Side-chain substitutions in an antibody Fv modelled against TnpV

The starting design was an antibody Fv placed against a largely helical surface of the TnpV protein from Bacillota, with loops from both its heavy chain (HC) and light chain (LC) at the interface. Nothing here was measured, and every structure and outcome is a computed prediction.

Target sequence: MMELTYTMQGDYLIPDLALQEEEIHIGKYGMLRRTFLKNHRKGTYASLMMSGKLNSHLMEIDRIAKERIETITTKLLENNPAPDKAIDPMGWTGHMNNLRHSAEESVLTELVYS

Starting design: VH: EVQLQESGPSLVKPSQTLSLTCSVTGDSLFDIHQSWIRKFPGNKLEYMGYIFLSGTTNYHPSLKSRISITRDTSKNQHYLQLSSVTTEDTATYYCANLLDGYWGEGTLVTVSA VL: DIVLTQSPATLSVTPGDSVSLSCRASQSIGYALHWYQQKSHESPRLLIKYASILESGIPSRFSGSGSGTDFTLSINSVETEDFGMYFCQQSKSGLYTFGGGTKLEIK

This is the structural model for those sequences.
């Protein structure tokens, strides 16, 4: 049985589990974006925080990044086929990881670290 | 479908500030990544910089002391300012969304006395 | 800066010829290379993204290949509307750069 705990936020008592769920909704690329802004774009970070738009921005970046990575990886695979998985399973895994890593690097540069 | 259009003066005197406007119509994706590129005589393209969805900017190091890219999202416009121009800044200036491959028509800016 | 070196500077061909244009990056850029066509008095037109992905509406006679540092744009059976300038552009770095261009002209 999970123990429910609470934190005071202004005049309201908010369950701690709800706060953890909001961090989960930001996602991997949203979290990377937050770290990037906090460390390298402090003025923008402060502006988004003060306007109340930080979390919505991070969630939007995460969503767009995931969509673009999947699209780019899929299209790269169509034009750069993998070795036959049954014949060369390690070659297949390496190829697929390389394509996804390349797509991810592009999306990080283009969206997350912009 | 997205359309971009550059506007501003076609003639600027040396030492003045070149100011251009990019007007965007169509898709709300305009805000994601908006770039300025210029083409010199002799067909050389130079990436000048961008403004991103969050308002963050990134500028070519050779221009960093002279360039400013800003936006007004309520008007669907973004702006280029290049200060202290010389005749070497004479070029055709383009606004573009390079992520999706949309370019404006370009505007020739001549810097001369 | 990531320098993109295009070769040849000029390529003179007869319509119907098949050609290849080269772009070489000064460091590895993975697949983050894009190809543009620019005809006289027109804006650049995106042909290929991420080395090999053909943009919608671009004829299938255009294709791209390569990764890392060496990239090729190929045109199978050049048509008269294909003459003009061709540029490569990298997006590996947040400071994007363009190649010097290849002029495709009628022989």

Numbering is sequential along each chain. Binder residues carry HC or LC, and residues without a prefix belong to the target. HC Phe52 lay against Arg33, Ile61, Leu111 and Ser114, and HC Asp100 formed a salt bridge with Arg68. LC Tyr50 and LC Ser91 hydrogen-bonded to Glu110, LC Ile53 rested on Lys75 and Leu76, and LC Lys92 paired with Glu105. Each variant was built on and compared with the reference, the best design up to that point.

LC Tyr50Phe was predicted to impair binding severely. The tyrosine had packed against Ile72, Ser106 and Glu110 while hydrogen-bonding to Glu110, and the variant could not be placed with confidence. Phenylalanine lacks only the hydroxyl, which suggests that this bond mattered.

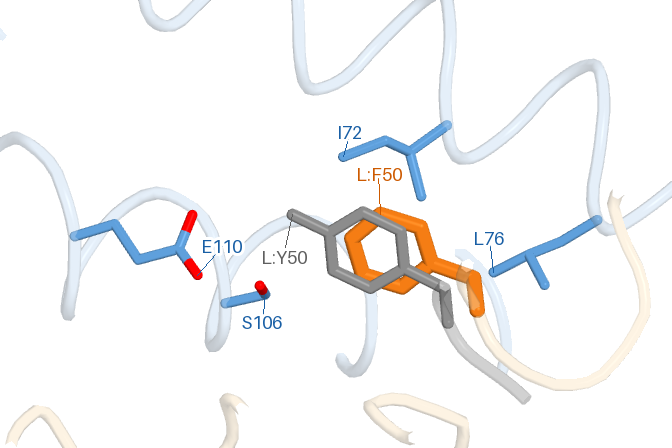
LC Tyr50Phe near target Ile72, Leu76, Ser106 and Glu110, with the old side chain gray, the new one orange and target residues blue. These views use one predicted model apiece and draw its polar contacts as dashes; only those that persist from model to model count as bonds in the text.

LC Tyr50Trp + LC Ser93Ile gave a far poorer predicted binder, with no reliable pose. LC Ser93 had only grazed Thr109. Tryptophan is bulkier than tyrosine and probably could not reproduce its bond to Glu110, although the two substitutions were not separated.

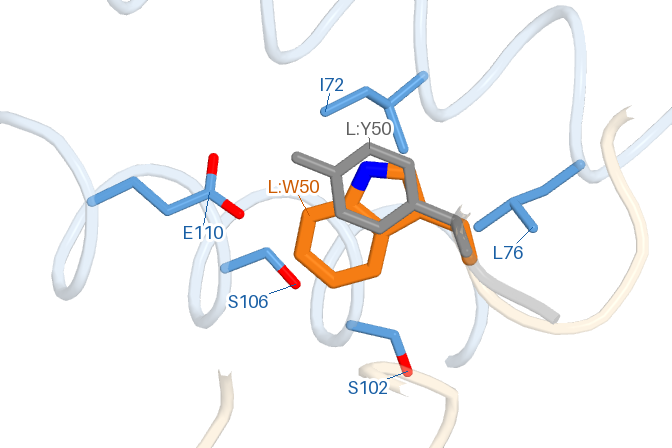
LC Tyr50Trp, overlaid on the earlier pose, with target Ile72, Ser106 and Glu110.

HC Tyr50Arg + HC Leu99Tyr + LC Ser93Gly was predicted to destabilize the complex greatly. HC Tyr50 had lain against Ser114 and HC Leu99 against Glu110, but the new contacts could not be established. A larger ring beside Glu110 or a positive charge near Arg41 may have fitted badly.

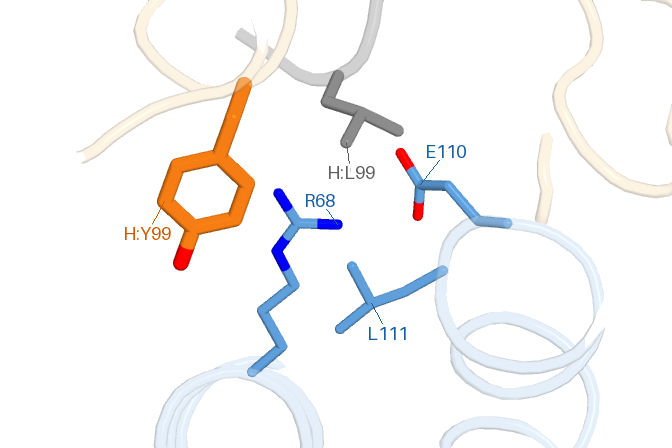
HC Leu99Tyr with target Arg68, Glu110 and Leu111.

LC Tyr31Leu was predicted to improve binding and became the reference. Leucine kept the tyrosine's contacts with Leu76 and Ser102 but no longer reached target Leu99, while LC Ser91 gained packing against Glu110. The smaller hydrophobic side chain may have let the light chain settle more closely.

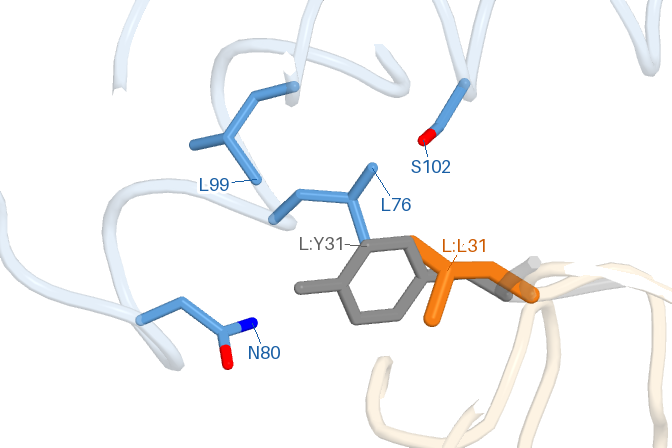
LC Tyr31Leu with target Leu76, Leu99 and Ser102.

HC Thr56Ser + LC Ala32Asn produced a better predicted binder, and both substitutions were carried forward. HC Ser56 still touched Thr44 but lost the threonine's contact with Arg41 and its bond to the Ser114 backbone. Where alanine had scarcely reached Ser106, LC Asn32 hydrogen-bonded to its backbone and side chain, and to Thr109 and Glu110. An amide both donates and accepts hydrogen bonds, which suits this polar patch, though neither substitution was tested alone.

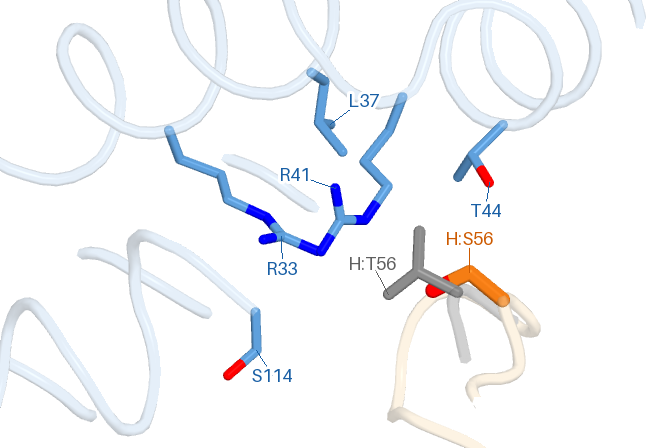
HC Thr56Ser with target Arg41, Thr44 and Ser114.

HC Ile32Phe + HC His33Lys + LC Lys92Arg left predicted binding essentially unchanged and was not adopted. HC Phe32 added Ile61 to the isoleucine's contacts with Ile64 and Leu111. HC Lys33 bonded to Ser114 and the Glu110 backbone, where histidine had had no steady partner. LC Arg92 kept the Glu105 salt bridge and also packed against that residue. The contacts did not explain why these additions brought no gain.

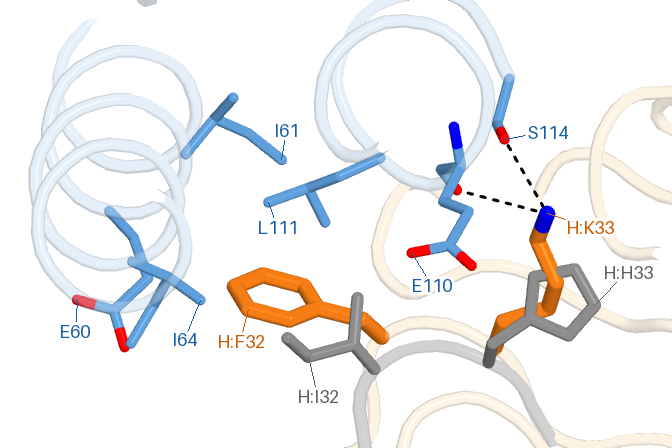
HC Ile32Phe and HC His33Lys with target Ile61, Ile64, Glu110, Leu111 and Ser114.

With HC Ile32Trp + LC Tyr50Met + LC Ser91Met, the Fv was a much poorer predicted binder, and its placement was uncertain. In the reference, LC Tyr50 now bonded to Arg68 as well as Glu110. The methionines removed both the LC Tyr50 and LC Ser91 hydroxyls from around Glu110, a plausible cause, and tryptophan may have crowded Ile64 and Leu111.

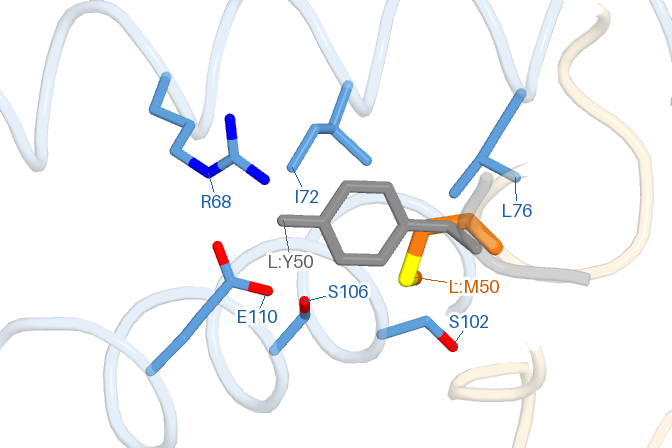
LC Tyr50Met with target Arg68, Ile72, Ser106 and Glu110.

HC Tyr50Leu was predicted to impair binding. The tyrosine had only brushed Arg41 and Ser114, and leucine made no lasting contact. Nearby, HC Phe52 lost Arg33, Leu111 and Ser114, and both it and HC Ser54 picked up His57. The tyrosine may therefore have served mainly to position the neighbouring loop.

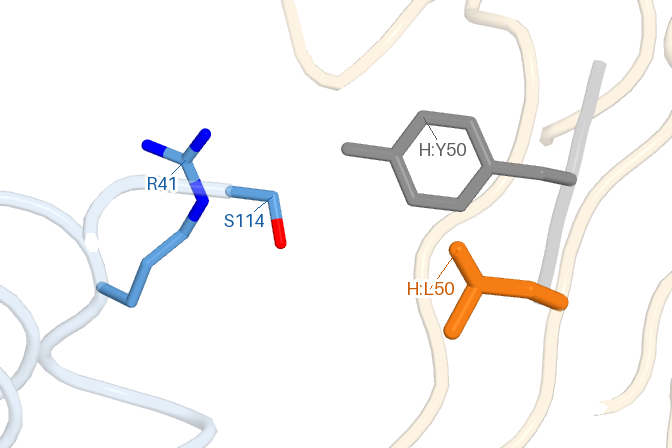
HC Tyr50Leu with target Arg41 and Ser114.

A large predicted destabilization of the complex followed HC Leu99Ile + LC Ser91Gly + LC Tyr96Ile, and no dependable pose emerged. All three original residues had bordered Glu110: HC Leu99 packed on it while bonding to Arg68 through its own backbone, LC Ser91 hydrogen-bonded to it, and LC Tyr96 touched it lightly. Together the substitutions probably disrupted the site that held this glutamate.

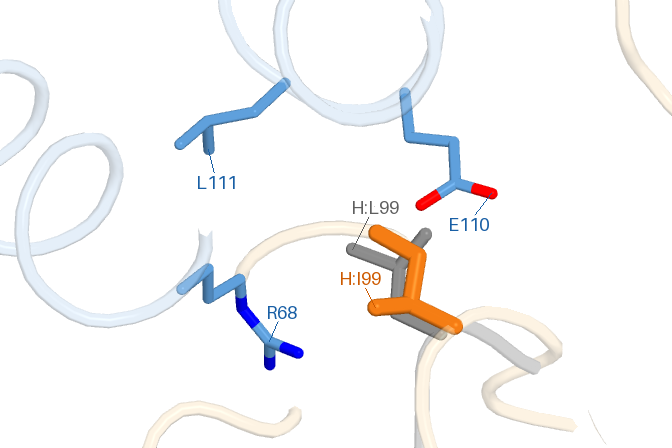
HC Leu99Ile with target Arg68, Glu110 and Leu111.

LC Ile53Trp + LC Ser91Tyr + LC Lys92Asn was a far poorer predicted binder, with an unresolved interface. Large rings replaced the isoleucine against Ile72, Lys75 and Leu76 and the small serine at Glu110, while neutral asparagine could not keep the Glu105 salt bridge. Crowding, loss of charge or both could have been responsible.

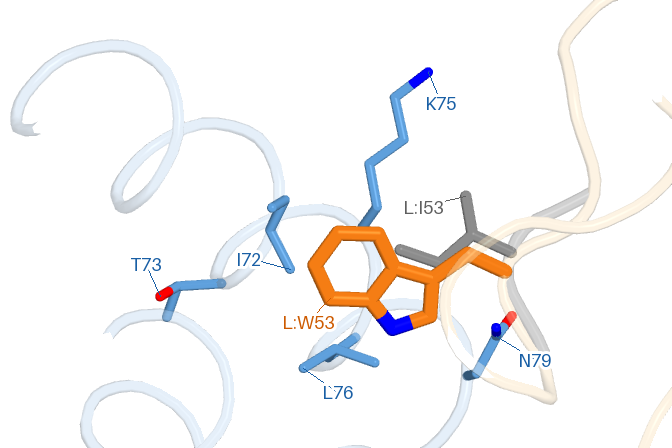
LC Ile53Trp, overlaid on the earlier pose, with target Ile72, Lys75 and Leu76.

HC Phe30Ile + HC Ile32Tyr + LC Tyr50Phe was predicted to impair binding sharply. HC position 30 made no steady contact before or after, and HC Tyr32 kept its packing and added a bond to Glu60. LC Phe50 stayed against Ile72 and Ser106 but lost Arg68 and Glu110, while LC Asn32 and LC Ser91 also gave up contacts. As with the single substitution, this pointed to the missing hydroxyl, which appeared to organize the surrounding polar network.

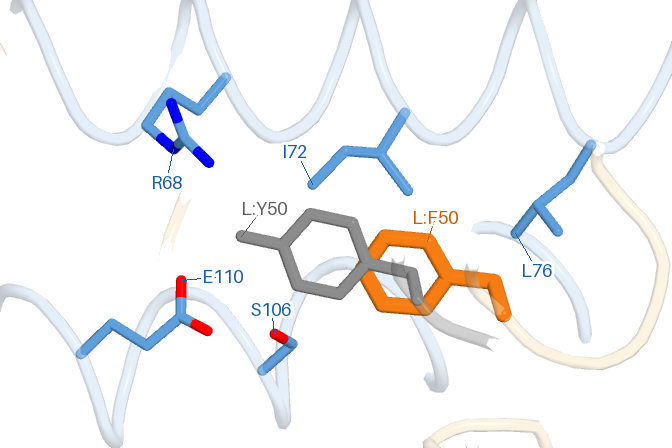
LC Tyr50Phe with target Arg68, Ile72, Ser106 and Glu110.

For HC Phe52Gln + HC Leu53Tyr + LC Ile53Lys, the prediction was a greatly destabilized complex, whose arrangement remained in doubt. Glutamine replaced the ring lying against Ile61 and Leu111, tyrosine enlarged the residue on Glu60, and lysine put a positive charge near Lys75. Lost hydrophobic packing on both chains was a likely contributor.

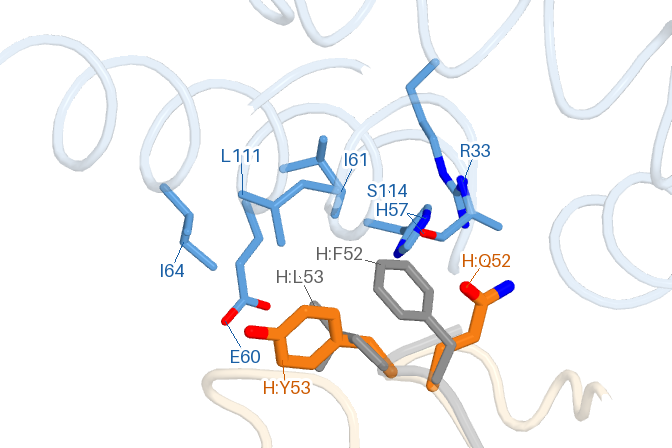
HC Leu53Tyr and HC Phe52Gln, overlaid on the earlier pose, with target Arg33, Glu60, Ile61 and Leu111.

LC Ile53Ser alone made the Fv a much poorer predicted binder. The model gave no trustworthy placement. Serine is presumably too short and polar to cover Ile72, Leu76 and the aliphatic part of Lys75 as isoleucine had.

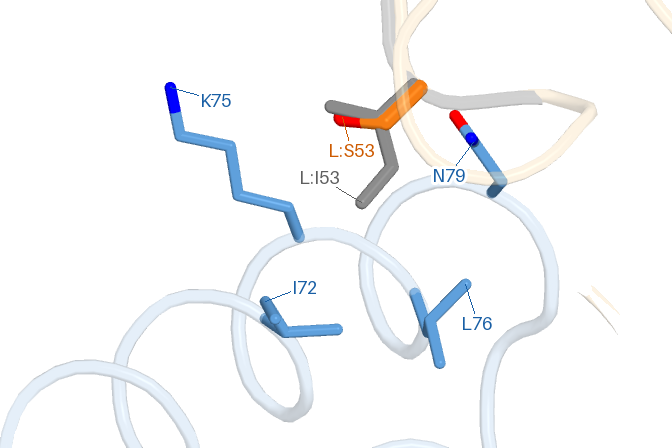
LC Ile53Ser, overlaid on the earlier pose, with target Ile72, Lys75 and Leu76.

HC Ile32Phe + HC His33Lys was predicted to destabilize the complex. HC Lys33 again bonded to Glu110 and Ser114, but HC Phe32 reached only the isoleucine's partners. HC Ser56 gained a bond to Ser114, whereas HC Leu99 and LC Tyr50 lost theirs to Arg68, and LC Asn32 its bond to Thr109. The same pair had been neutral with LC Lys92Arg, suggesting that the arginine offset a cost.

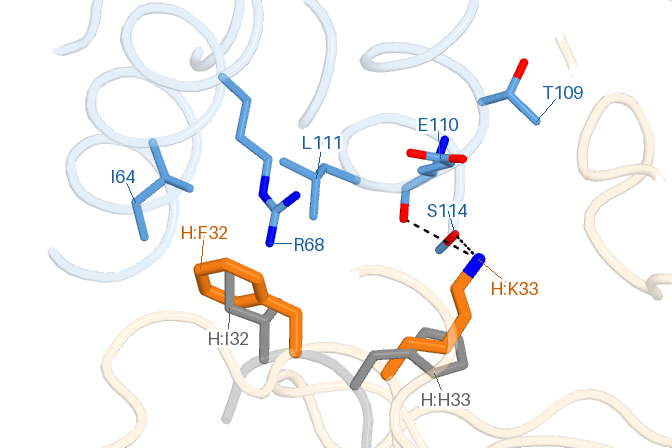
HC Ile32Phe and HC His33Lys with target Ile64, Arg68, Glu110, Leu111 and Ser114.

HC Ser54Leu + LC Ser91Phe was predicted to impair binding heavily, and no convincing pose was found. HC Ser54 had sat loosely by Arg33, Thr44, Leu48 and His57. Phenylalanine removed the LC Ser91 bond to Glu110, as had every other replacement there, although HC Leu54 may also have contributed.

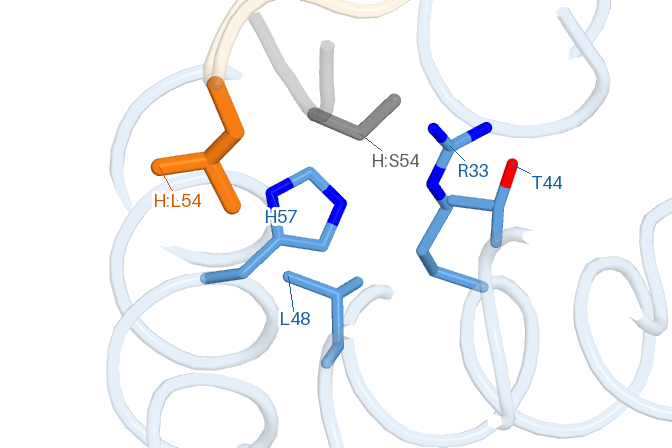
HC Ser54Leu with target Arg33, Thr44, Leu48 and His57.

HC His33Lys + HC Ser54Asp + LC Lys92Arg was a better predicted binder and became the reference. HC Asp54 turned the serine's loose contacts into a salt bridge with Arg33 and packing against Thr44, Leu48 and His57. HC Lys33 bonded to Ser114 and the Glu110 backbone, and LC Arg92 lay along Glu105 and Thr109 with the salt bridge intact. The earlier neutral variant had shared these last two substitutions, so the gain could reflect adding HC Asp54, keeping HC Ile32, or both.

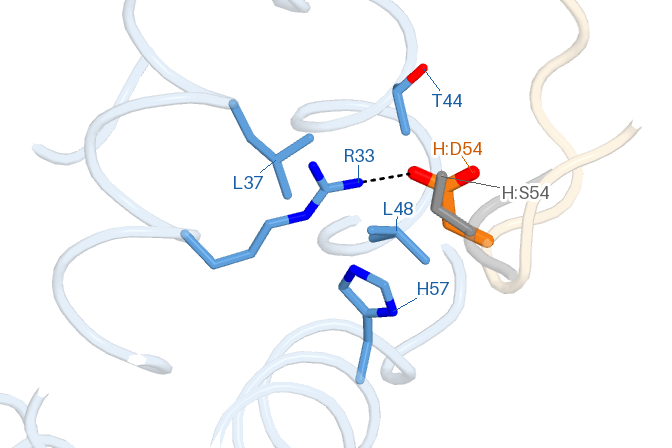
HC Ser54Asp with target Arg33, Thr44, Leu48 and His57.

This was the best design overall, a far better predicted binder than the start, with a confidently modelled interface. It carried HC His33Lys + HC Ser54Asp + HC Thr56Ser + LC Tyr31Leu + LC Ala32Asn + LC Lys92Arg.

Final design: VH: EVQLQESGPSLVKPSQTLSLTCSVTGDSLFDIKQSWIRKFPGNKLEYMGYIFLDGSTNYHPSLKSRISITRDTSKNQHYLQLSSVTTEDTATYYCANLLDGYWGEGTLVTVSA VL: DIVLTQSPATLSVTPGDSVSLSCRASQSIGLNLHWYQQKSHESPRLLIKYASILESGIPSRFSGSGSGTDFTLSINSVETEDFGMYFCQQSRSGLYTFGGGTKLEIK

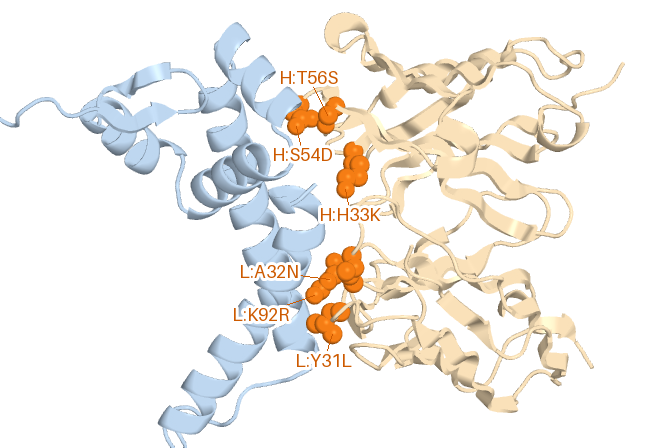
The whole final complex, with the target pale blue, the binder pale orange and side chains that differ from the start as orange spheres.

The predictions favored a polar core around target Glu110, with tyrosine at LC 50, serine at LC 91 and leucine at HC 99, and asparagine at LC 32 bonding to Ser106 and Thr109. Aliphatic side chains at LC 31 and LC 53 suited the surface around Leu76. On the heavy chain, Phe52 covered Ile61 and Leu111, apparently supported by HC Tyr50. The best design also matched charges, with HC Asp54 at Arg33, HC Asp100 at Arg68 and LC Arg92 at Glu105, while HC Lys33 reached Ser114.

The predictions argued most directly against removing the LC Tyr50 hydroxyl, putting a small polar residue at LC 53, or replacing HC Tyr50 with leucine. Replacing LC Ser91 always accompanied a large predicted loss, and aromatic residues at HC 32 never accompanied a gain, though both were tested only in combinations.